Client: The target is a YbjN domain-containing protein from Corynebacterium: MPELNAVTYARVKDALASVDVELEDIDFPDVGHARLNNIDTFIAVLDNQSVIVRAEYPLESLEGPWFAACNHFNARLHGVKAVVATSGDTHGLRTESEFPVSAYMSDAQLQESLEIRIDLVLAGMKALQDLGKK

The starting nanobody, numbered sequentially like the target, is: QVQLQESGGGLVQPGGSLRLSCAASGTYFDLPSAGWYRQAPGKERELVASIFMEIYTNYAESVEGRFTISRDNVKNTLYLQMNSLKPEDTAMYYCRDLVTKSWGQGTQVTVSS

Folding the sequences together gives this model.
């Protein structure tokens, strides 16, 4: 039977390194960054409760159907959310997914959960980018 | 290329308070992960506080309970509220974007009796 262990940031890094995704540490505990498919992607282990996968992509302007695209996305997809995020005069698209880890996981469960959530946020981001090009 | 500009430093008595600001520009929309650092004369630059996803915070042990990092997404500005200041808090304070690794110019904080 596979052994269930606490999910730590070190295990997350190891799981991603095994598929050639190298997380770069930032000066915040248990958070890593990688640029995947030219999209800034963050993975955070929040205490012993959850793992968050977030992708962000800058927008030059709010011209386009971005709010409506995100609303349509959120109405149709499960396990991932999309928003237009703003800060001052700057804007971006954000997709995000989270999974709980308080019940521990095997290596296989952790690997699969990370791959699913990364795929969701990146594929979601691609879909949003394509909608803005139309 | 994010550009960062700190302000709010100055001379203050021990026990006093200051609020530092870091205005960000030239980035795509915000500072998704940002931090405040300080450097005293003859010492290495050290992390004071960092923030992730606008609400998750981390503090150096020496300032925990006295300093508060926060941000205002409307103004795209990072803050450091510094209370109960001590002479050992005297340093040049810098903000930094933790993703691009960009630094601000710094603002001097001097705590002296």
């Amino acid at each position: 039977m596979p052994e269930l262990n606490a999910v730590t940031y070190a295990r997350v890094k190891d799981a991603l390194a095994s598929v050639d995704v190298e997380l770069e540490d930032i000066d915040f505990p248990d958070v890593g960054h990688a640029r995947l498919n030219n999209i800034d992607t963050f993975i955070a282990v929040l205490d012993n409760q959850s793992v968050i996968v977030r992708a962000e992509y800058p927008l030059e302007s709010l011209e386009g159907p971005w709010f409506a695209a995100c609303n349509h996305f959120n109405a149709r997809l499960h396990g991932v959310k999309a928003v237009v995020a703003t800060s001052g005069d700057t804007h971006g698209l954000r997709t995000e997914s989270e999974f709980p880890v308080s019940a521990y996981m095997s290596d296989a469960q952790l690997q699969e959960s990370l791959e699913i959530r990364i795929d969701l946020v990146l594929a979601g981001m691609k879909a949003l980018q394509d909608l803005g090009k139309k | 290329q994010v550009q960062l500009q700190e302000s709010g430093g100055g001379l203050v008595q021990p026990g006093g308070s200051l609020r530092l600001s870091c205005a960000a520009s030239g980035t795509y929309f915000d500072l998704p992960s940002a931090g405040w650092y300080r450097q005293a004369p003859g010492k290495e630059r050290e992390l004071v506080a960092s923030i992730f996803m606008e609400i998750y915070t981390n503090y150096a042990e020496s300032v925990e309970g006295r300093f508060t990092i926060s941000r205002d997404n409307v103004k795209n500005t990072l803050y450091l509220q510094m209370n109960s200041l001590k002479p050992e808090d005297t340093a040049m304070y810098y903000c930094r974007d933790l993703v691009t690794k960009s630094w601000g110019q710094g603002t001097q904080v001097t705590v002296s009796s």

Consultant: All structures and binding effects here are computed by a model, not measured.

Client: Were the binder to carry Glu54→Tyr + Thr57→Ile, how would it fare against the starting design?

Consultant: Far worse, by prediction. In CDR2, Glu54 has no steady target contact and Thr57 only grazes the target's Phe28, yet the mutant has no reliable pose. Those sparse contacts don't explain the loss.

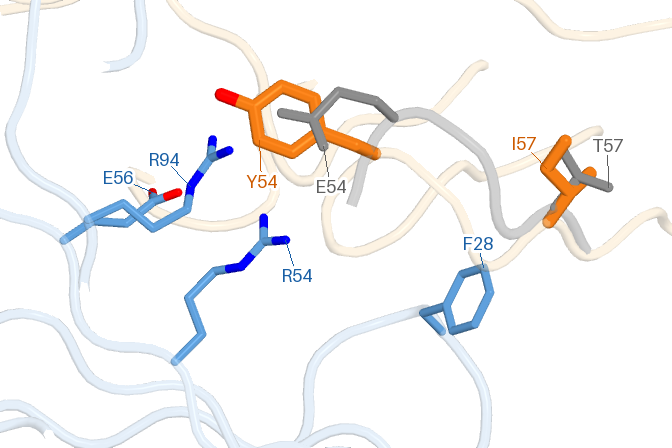
Glu54→Tyr + Thr57→Ile on the earlier pose near target Phe28, Arg54, Glu56 and Arg94, with old side chains gray, new ones orange and target residues blue. Here and below, any dashes link polar atoms that lie close in one sampled model; the text counts only contacts that most of the models share.

Client: Does Asp30→Leu + Asn58→Tyr raise, lower or preserve binding?

Consultant: It raises predicted binding, and both swaps are kept. In CDR1, Leu30 makes no steady contact, giving up Asp30's salt bridge to target Arg94 but also its like-charge encounter with target Glu56. In CDR2, Tyr58 lies against target Phe28 and Pro29 as Asn did, now with an aromatic face. Framework Leu47 also gains contact with target Asp27. Either swap could be responsible.

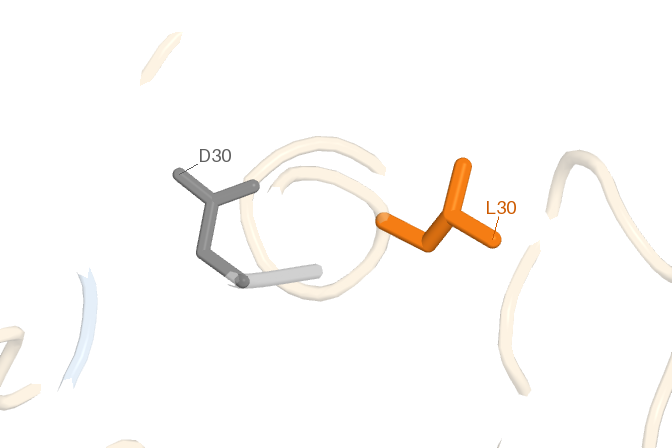
Asp30→Leu, with the old binder laid onto the new pose and no target residue near enough to draw.

Client: True or false: Glu54→Gln + Val99→Ser would boost affinity.

Consultant: False; predicted affinity falls sharply, and the placement becomes uncertain. In the best design so far, Glu54 forms a salt bridge with target Arg94, and CDR3's Val99 rests on target Phe42. Losing the charge, the nonpolar contact or both may be the cause.

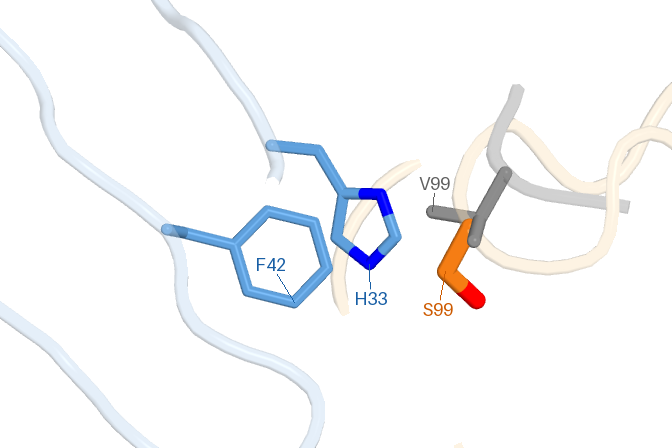
Val99→Ser beside target His33 and Phe42.

Client: How would Tyr28→Val compare with the best design so far?

Consultant: Likely worse. This CDR1 tyrosine leans on target Thr90 and His91, while valine meets Pro58 and His91. Although the binder's Leu98 picks up target Ile26, the small side chain probably cannot replace the ring's broad surface.

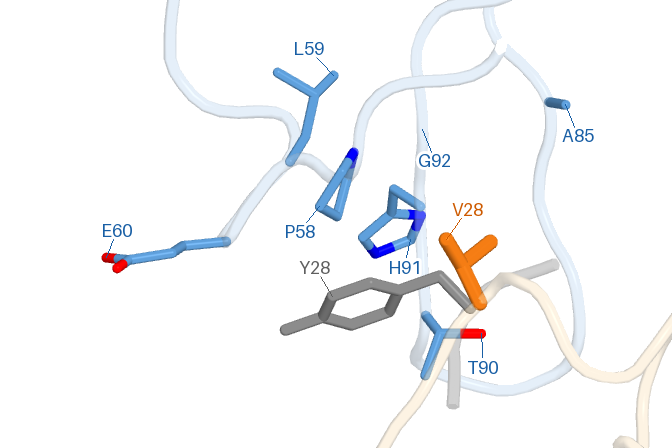
Tyr28→Val near target Pro58, Thr90 and His91.

Client: Which way does Tyr28→His + Ser50→Asn move binding?

Consultant: Steeply down in the prediction, with no dependable pose. Besides changing the ring against target Thr90 and His91, it replaces CDR2's Ser50, which hydrogen-bonds to the backbone of target Asp27. Asparagine may be too long for that bond, though its share is unclear.

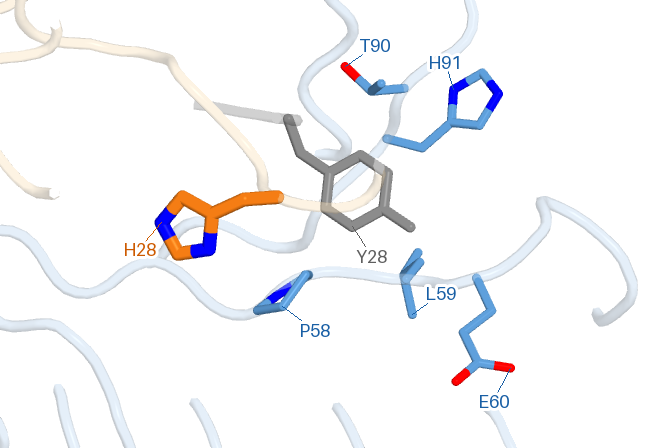
Tyr28→His on the earlier pose, near target Pro58, Thr90 and His91.

Client: Would Tyr28→Lys + Tyr56→Asn strengthen binding?

Consultant: No, modelled binding is much weaker, and the mutant finds no convincing position. Two rings go at once: Tyr28 from target Thr90 and His91, and CDR2's Tyr56 from target Phe28 and Leu46. Neither swap can be blamed alone.

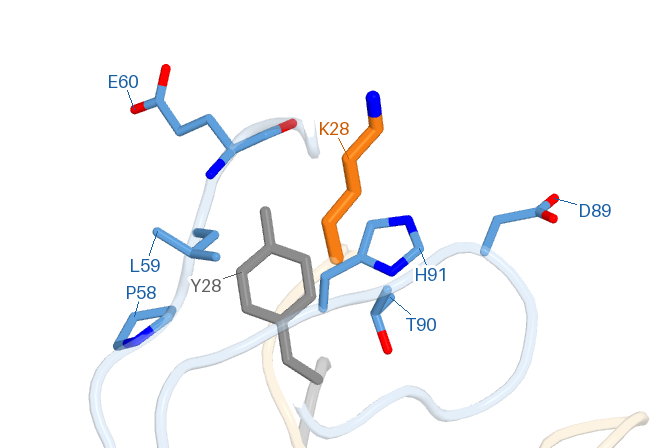
Tyr28→Lys on the earlier pose, near target Glu60, Thr90 and His91.

Client: How would the binder fare with Ile51→Lys + Glu54→Trp?

Consultant: Likely far worse, with its docking unresolved. Tryptophan cannot keep Glu54's salt bridge to target Arg94. Ile51 hardly reaches target Phe28, but this position commonly supports CDR2 from within, so a charge there might unsettle the loop.

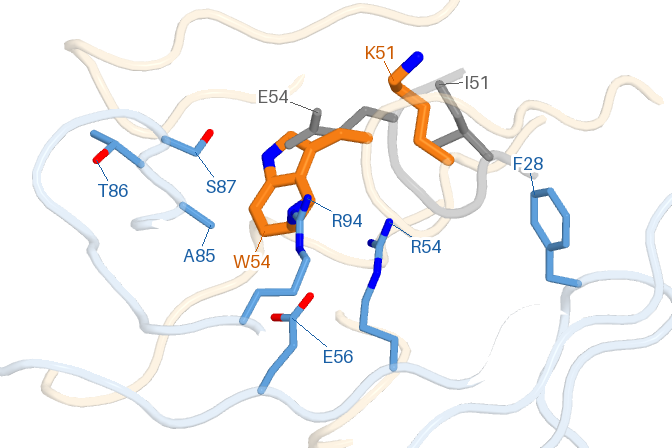
Ile51→Lys + Glu54→Trp near target Phe28, Arg54 and Arg94.

Client: What does Phe29→Leu + Tyr58→Leu do to binding?

Consultant: It lowers predicted binding greatly, leaving no trustworthy pose. CDR1's Phe29 sits against target Glu56 and Pro58, and Tyr58 against target Phe28 and Pro29. Leucine stays nonpolar, so ring shape may matter at one or both positions.

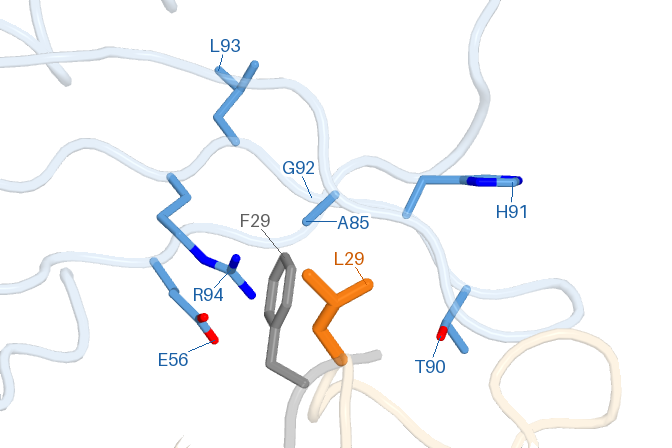
Phe29→Leu near target Glu56, Ala85 and His91.

Client: True or false: Ser50→Met + Phe52→Met would improve affinity.

Consultant: False; expected affinity plunges, and the model cannot settle on a complex. Met50 lacks the hydroxyl that bonds to target Asp27's backbone. CDR2's Phe52 nestles among target Phe28, Val31, Phe42 and Ala44, a hydrophobic patch that flexible methionine may fill poorly.

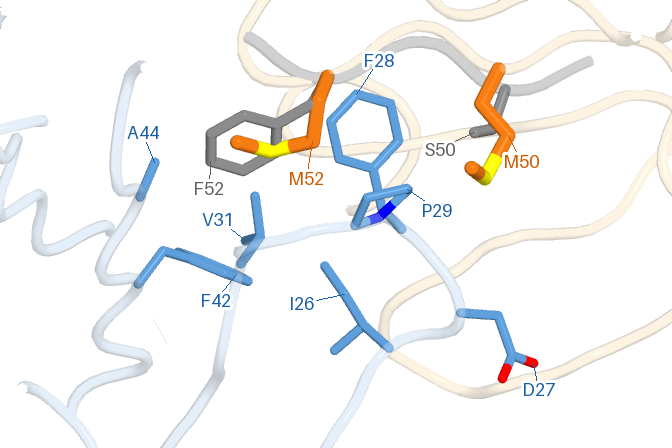
Ser50→Met + Phe52→Met near target Asp27, Phe28, Val31 and Phe42.

Client: With Tyr56→Gly, how would it compare?

Consultant: Likely better, so Gly56 is carried forward. Tyrosine covers target Phe28 and Leu46, whereas glycine just brushes Phe28. The binder's Phe29 gains target Thr90, its Phe52 trades Ala44 for Ile26, and its Met53 stops resting on Ile52 and Arg54. The contacts don't explain the gain; perhaps glycine lets CDR2 bend more comfortably.

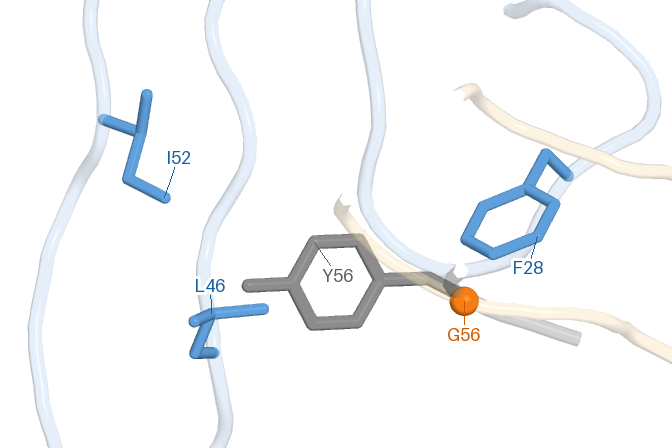
Tyr56→Gly beside target Phe28, Leu46 and Ile52.

Client: Is binding raised, lowered or preserved by Phe29→Asn + Phe52→Trp?

Consultant: Lowered heavily, the model predicts. Phe29 now lies along target Thr90, His91 and Gly92, but asparagine only skims Asp40. Trp52 still occupies the hydrophobic patch, exchanging target Ile26 for Ala44. The binder's Pro32 loses target Phe42, and its Glu54 nears the like charge of target Glu96. The larger ring might shift the binder, but the swaps can't be separated.

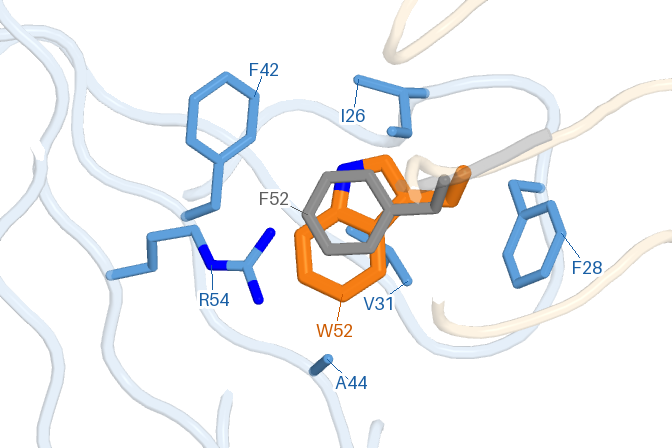
Phe52→Trp among target Ile26, Phe28, Val31, Phe42 and Ala44.

Client: Would affinity rise with Phe52→Leu + Leu98→Asn?

Consultant: No, computed affinity drops a long way, and no pose is credible. Phe52's ring is removed from target Ile26, Phe28, Val31 and Phe42, while CDR3's Leu98, which flanks target Asp27, turns polar. Both plausibly cost close packing.

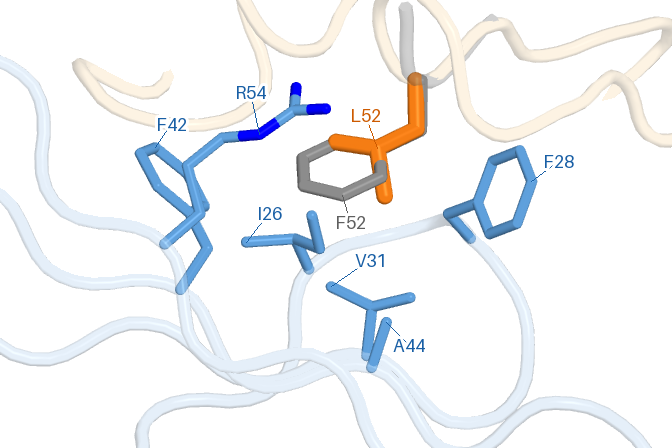
Phe52→Leu near target Ile26, Phe28, Val31 and Phe42.

Client: How would Pro32→Val + Ile55→Val fare?

Consultant: Likely better, and both join the best design so far. CDR1's Val32 keeps proline's contacts with target Phe42 and Glu56, and CDR2's Val55 stays at the fringe. The binder's Leu31 gains target His91 and a backbone hydrogen bond to Arg94, although Glu54's salt bridge and contacts from Phe29 and Val99 lapse. Removing proline may free CDR1 to settle closer, but neither swap is tested alone.

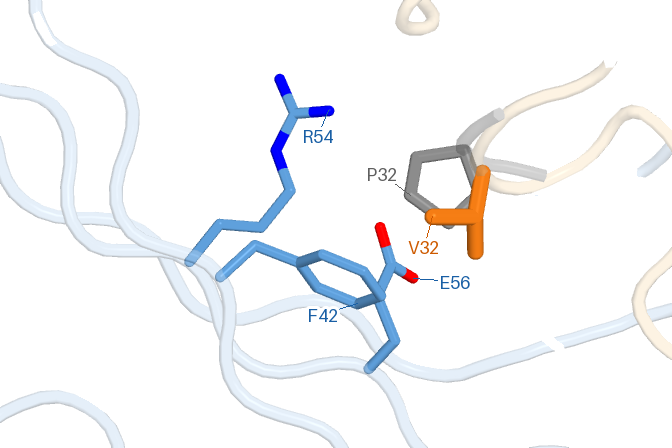
Pro32→Val beside target Phe42, Arg54 and Glu56.

Client: What is the effect of Val55→Arg + Tyr58→Asn on binding?

Consultant: A predicted decrease. Arg55 reaches target Leu46 and Ile52 and forms a salt bridge with Glu96, but approaches the target's positive Arg54, to which the binder's Met53 loses a backbone hydrogen bond. Asn58 still meets target Phe28 and Pro29, without a ring. Repulsion or reduced aromatic packing could outweigh the added contacts.

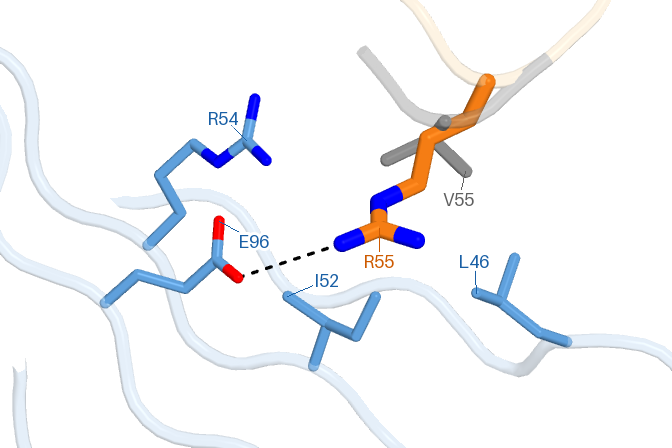
Val55→Arg among target Leu46, Ile52, Arg54 and Glu96.

Client: True or false: Gly26→Ser + Tyr58→Phe would increase affinity.

Consultant: False; predicted affinity stays about level, and neither swap is kept. CDR1 position 26 barely reaches target Thr90 either way. Phe58 retains target Phe28 and Pro29, suggesting that tyrosine's hydroxyl is dispensable.

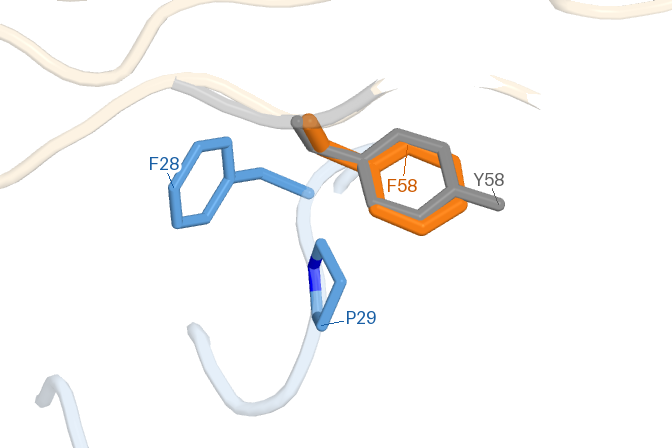
Tyr58→Phe against target Phe28 and Pro29.

Client: Were it to carry Phe29→Leu + Phe52→Asn, how would it do?

Consultant: Far worse, the model expects. Position 29 now has no steady contact with either side chain. Phe52 touches target Phe28, Val31, Phe42, Ala44 and Arg54, and asparagine keeps only Phe28. The binder's Leu31 also loses target His91, and Met53 its hydrogen bond. Emptying the hydrophobic patch is the likelier cause, though Phe29 may help shape CDR1.

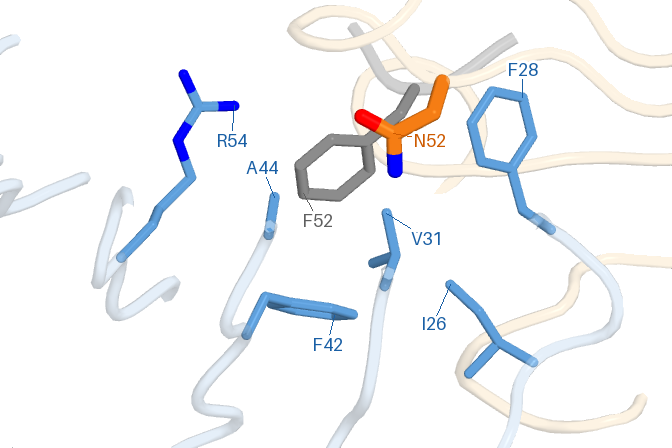
Phe52→Asn near target Phe28, Val31, Phe42, Ala44 and Arg54.

Client: Does Tyr28→Glu raise, lower or preserve binding?

Consultant: It lowers predicted binding. Tyr28 now rests on target Glu56 and Pro58, while glutamate holds no steady contact, perhaps repelled by Glu56. The binder's Leu31 loses target His91, and Glu54's restored salt bridge to target Arg94 doesn't compensate. As with valine, losing the ring seems costly.

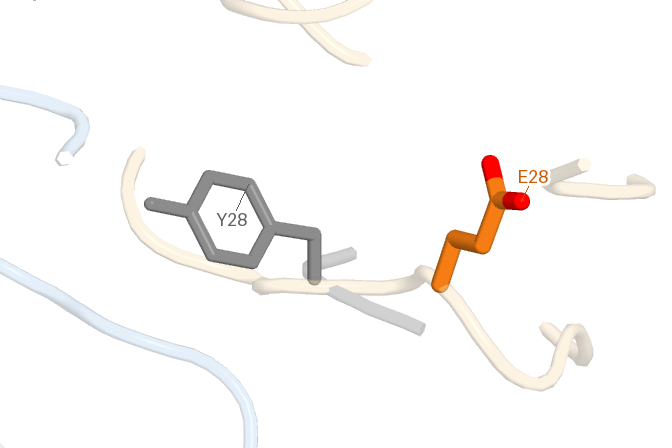
Tyr28→Glu, with the old binder laid onto the new pose and no target residue within drawing range.

Client: Which design is best overall?

Consultant: The one with Asp30→Leu + Pro32→Val + Ile55→Val + Tyr56→Gly + Asn58→Tyr, predicted to bind far better than the start, with a confidently modelled interface: QVQLQESGGGLVQPGGSLRLSCAASGTYFLLVSAGWYRQAPGKERELVASIFMEVGTYYAESVEGRFTISRDNVKNTLYLQMNSLKPEDTAMYYCRDLVTKSWGQGTQVTVSS

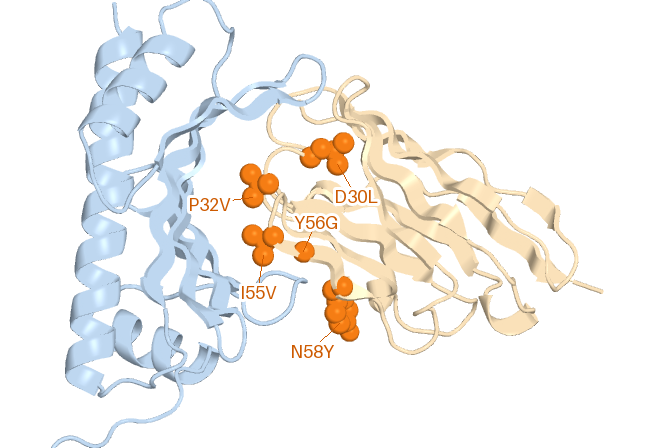
The final complex, with the target pale blue, the binder pale orange and side chains that differ from the start as orange spheres.

Client: What does this target want from a binder?

Consultant: The predictions favor aromatic and nonpolar packing, supported by hydrogen bonds. Binder Phe52 fills the patch of target Phe28, Val31, Phe42 and Ala44, with Val32 and Val99 also on Phe42. Tyr or Phe at 58 covers target Phe28 and Pro29, and Tyr28 meets target Glu56 and Pro58. Binder Leu31 lies along target Ala85 to Ser87, Thr90 and His91.

Among polar contacts, binder Tyr37 and Ser50 hydrogen-bond to target Asp27, Asn73 and Asn76 hold target Ser87 and Gly88, and Lys101 pairs with target Glu24. The backbones of binder Leu31 and Met53 bond to target Arg94 and Arg54, respectively.

The predictions also favor glycine over tyrosine at binder position 56, and disfavor valine or glutamate at 28. Replacing Phe29, Ser50, Phe52 or Glu54 looks risky, though those swaps always come in pairs. Be wary of like charges near target Arg54 and Glu56, and of assuming that extra contacts will improve predicted binding.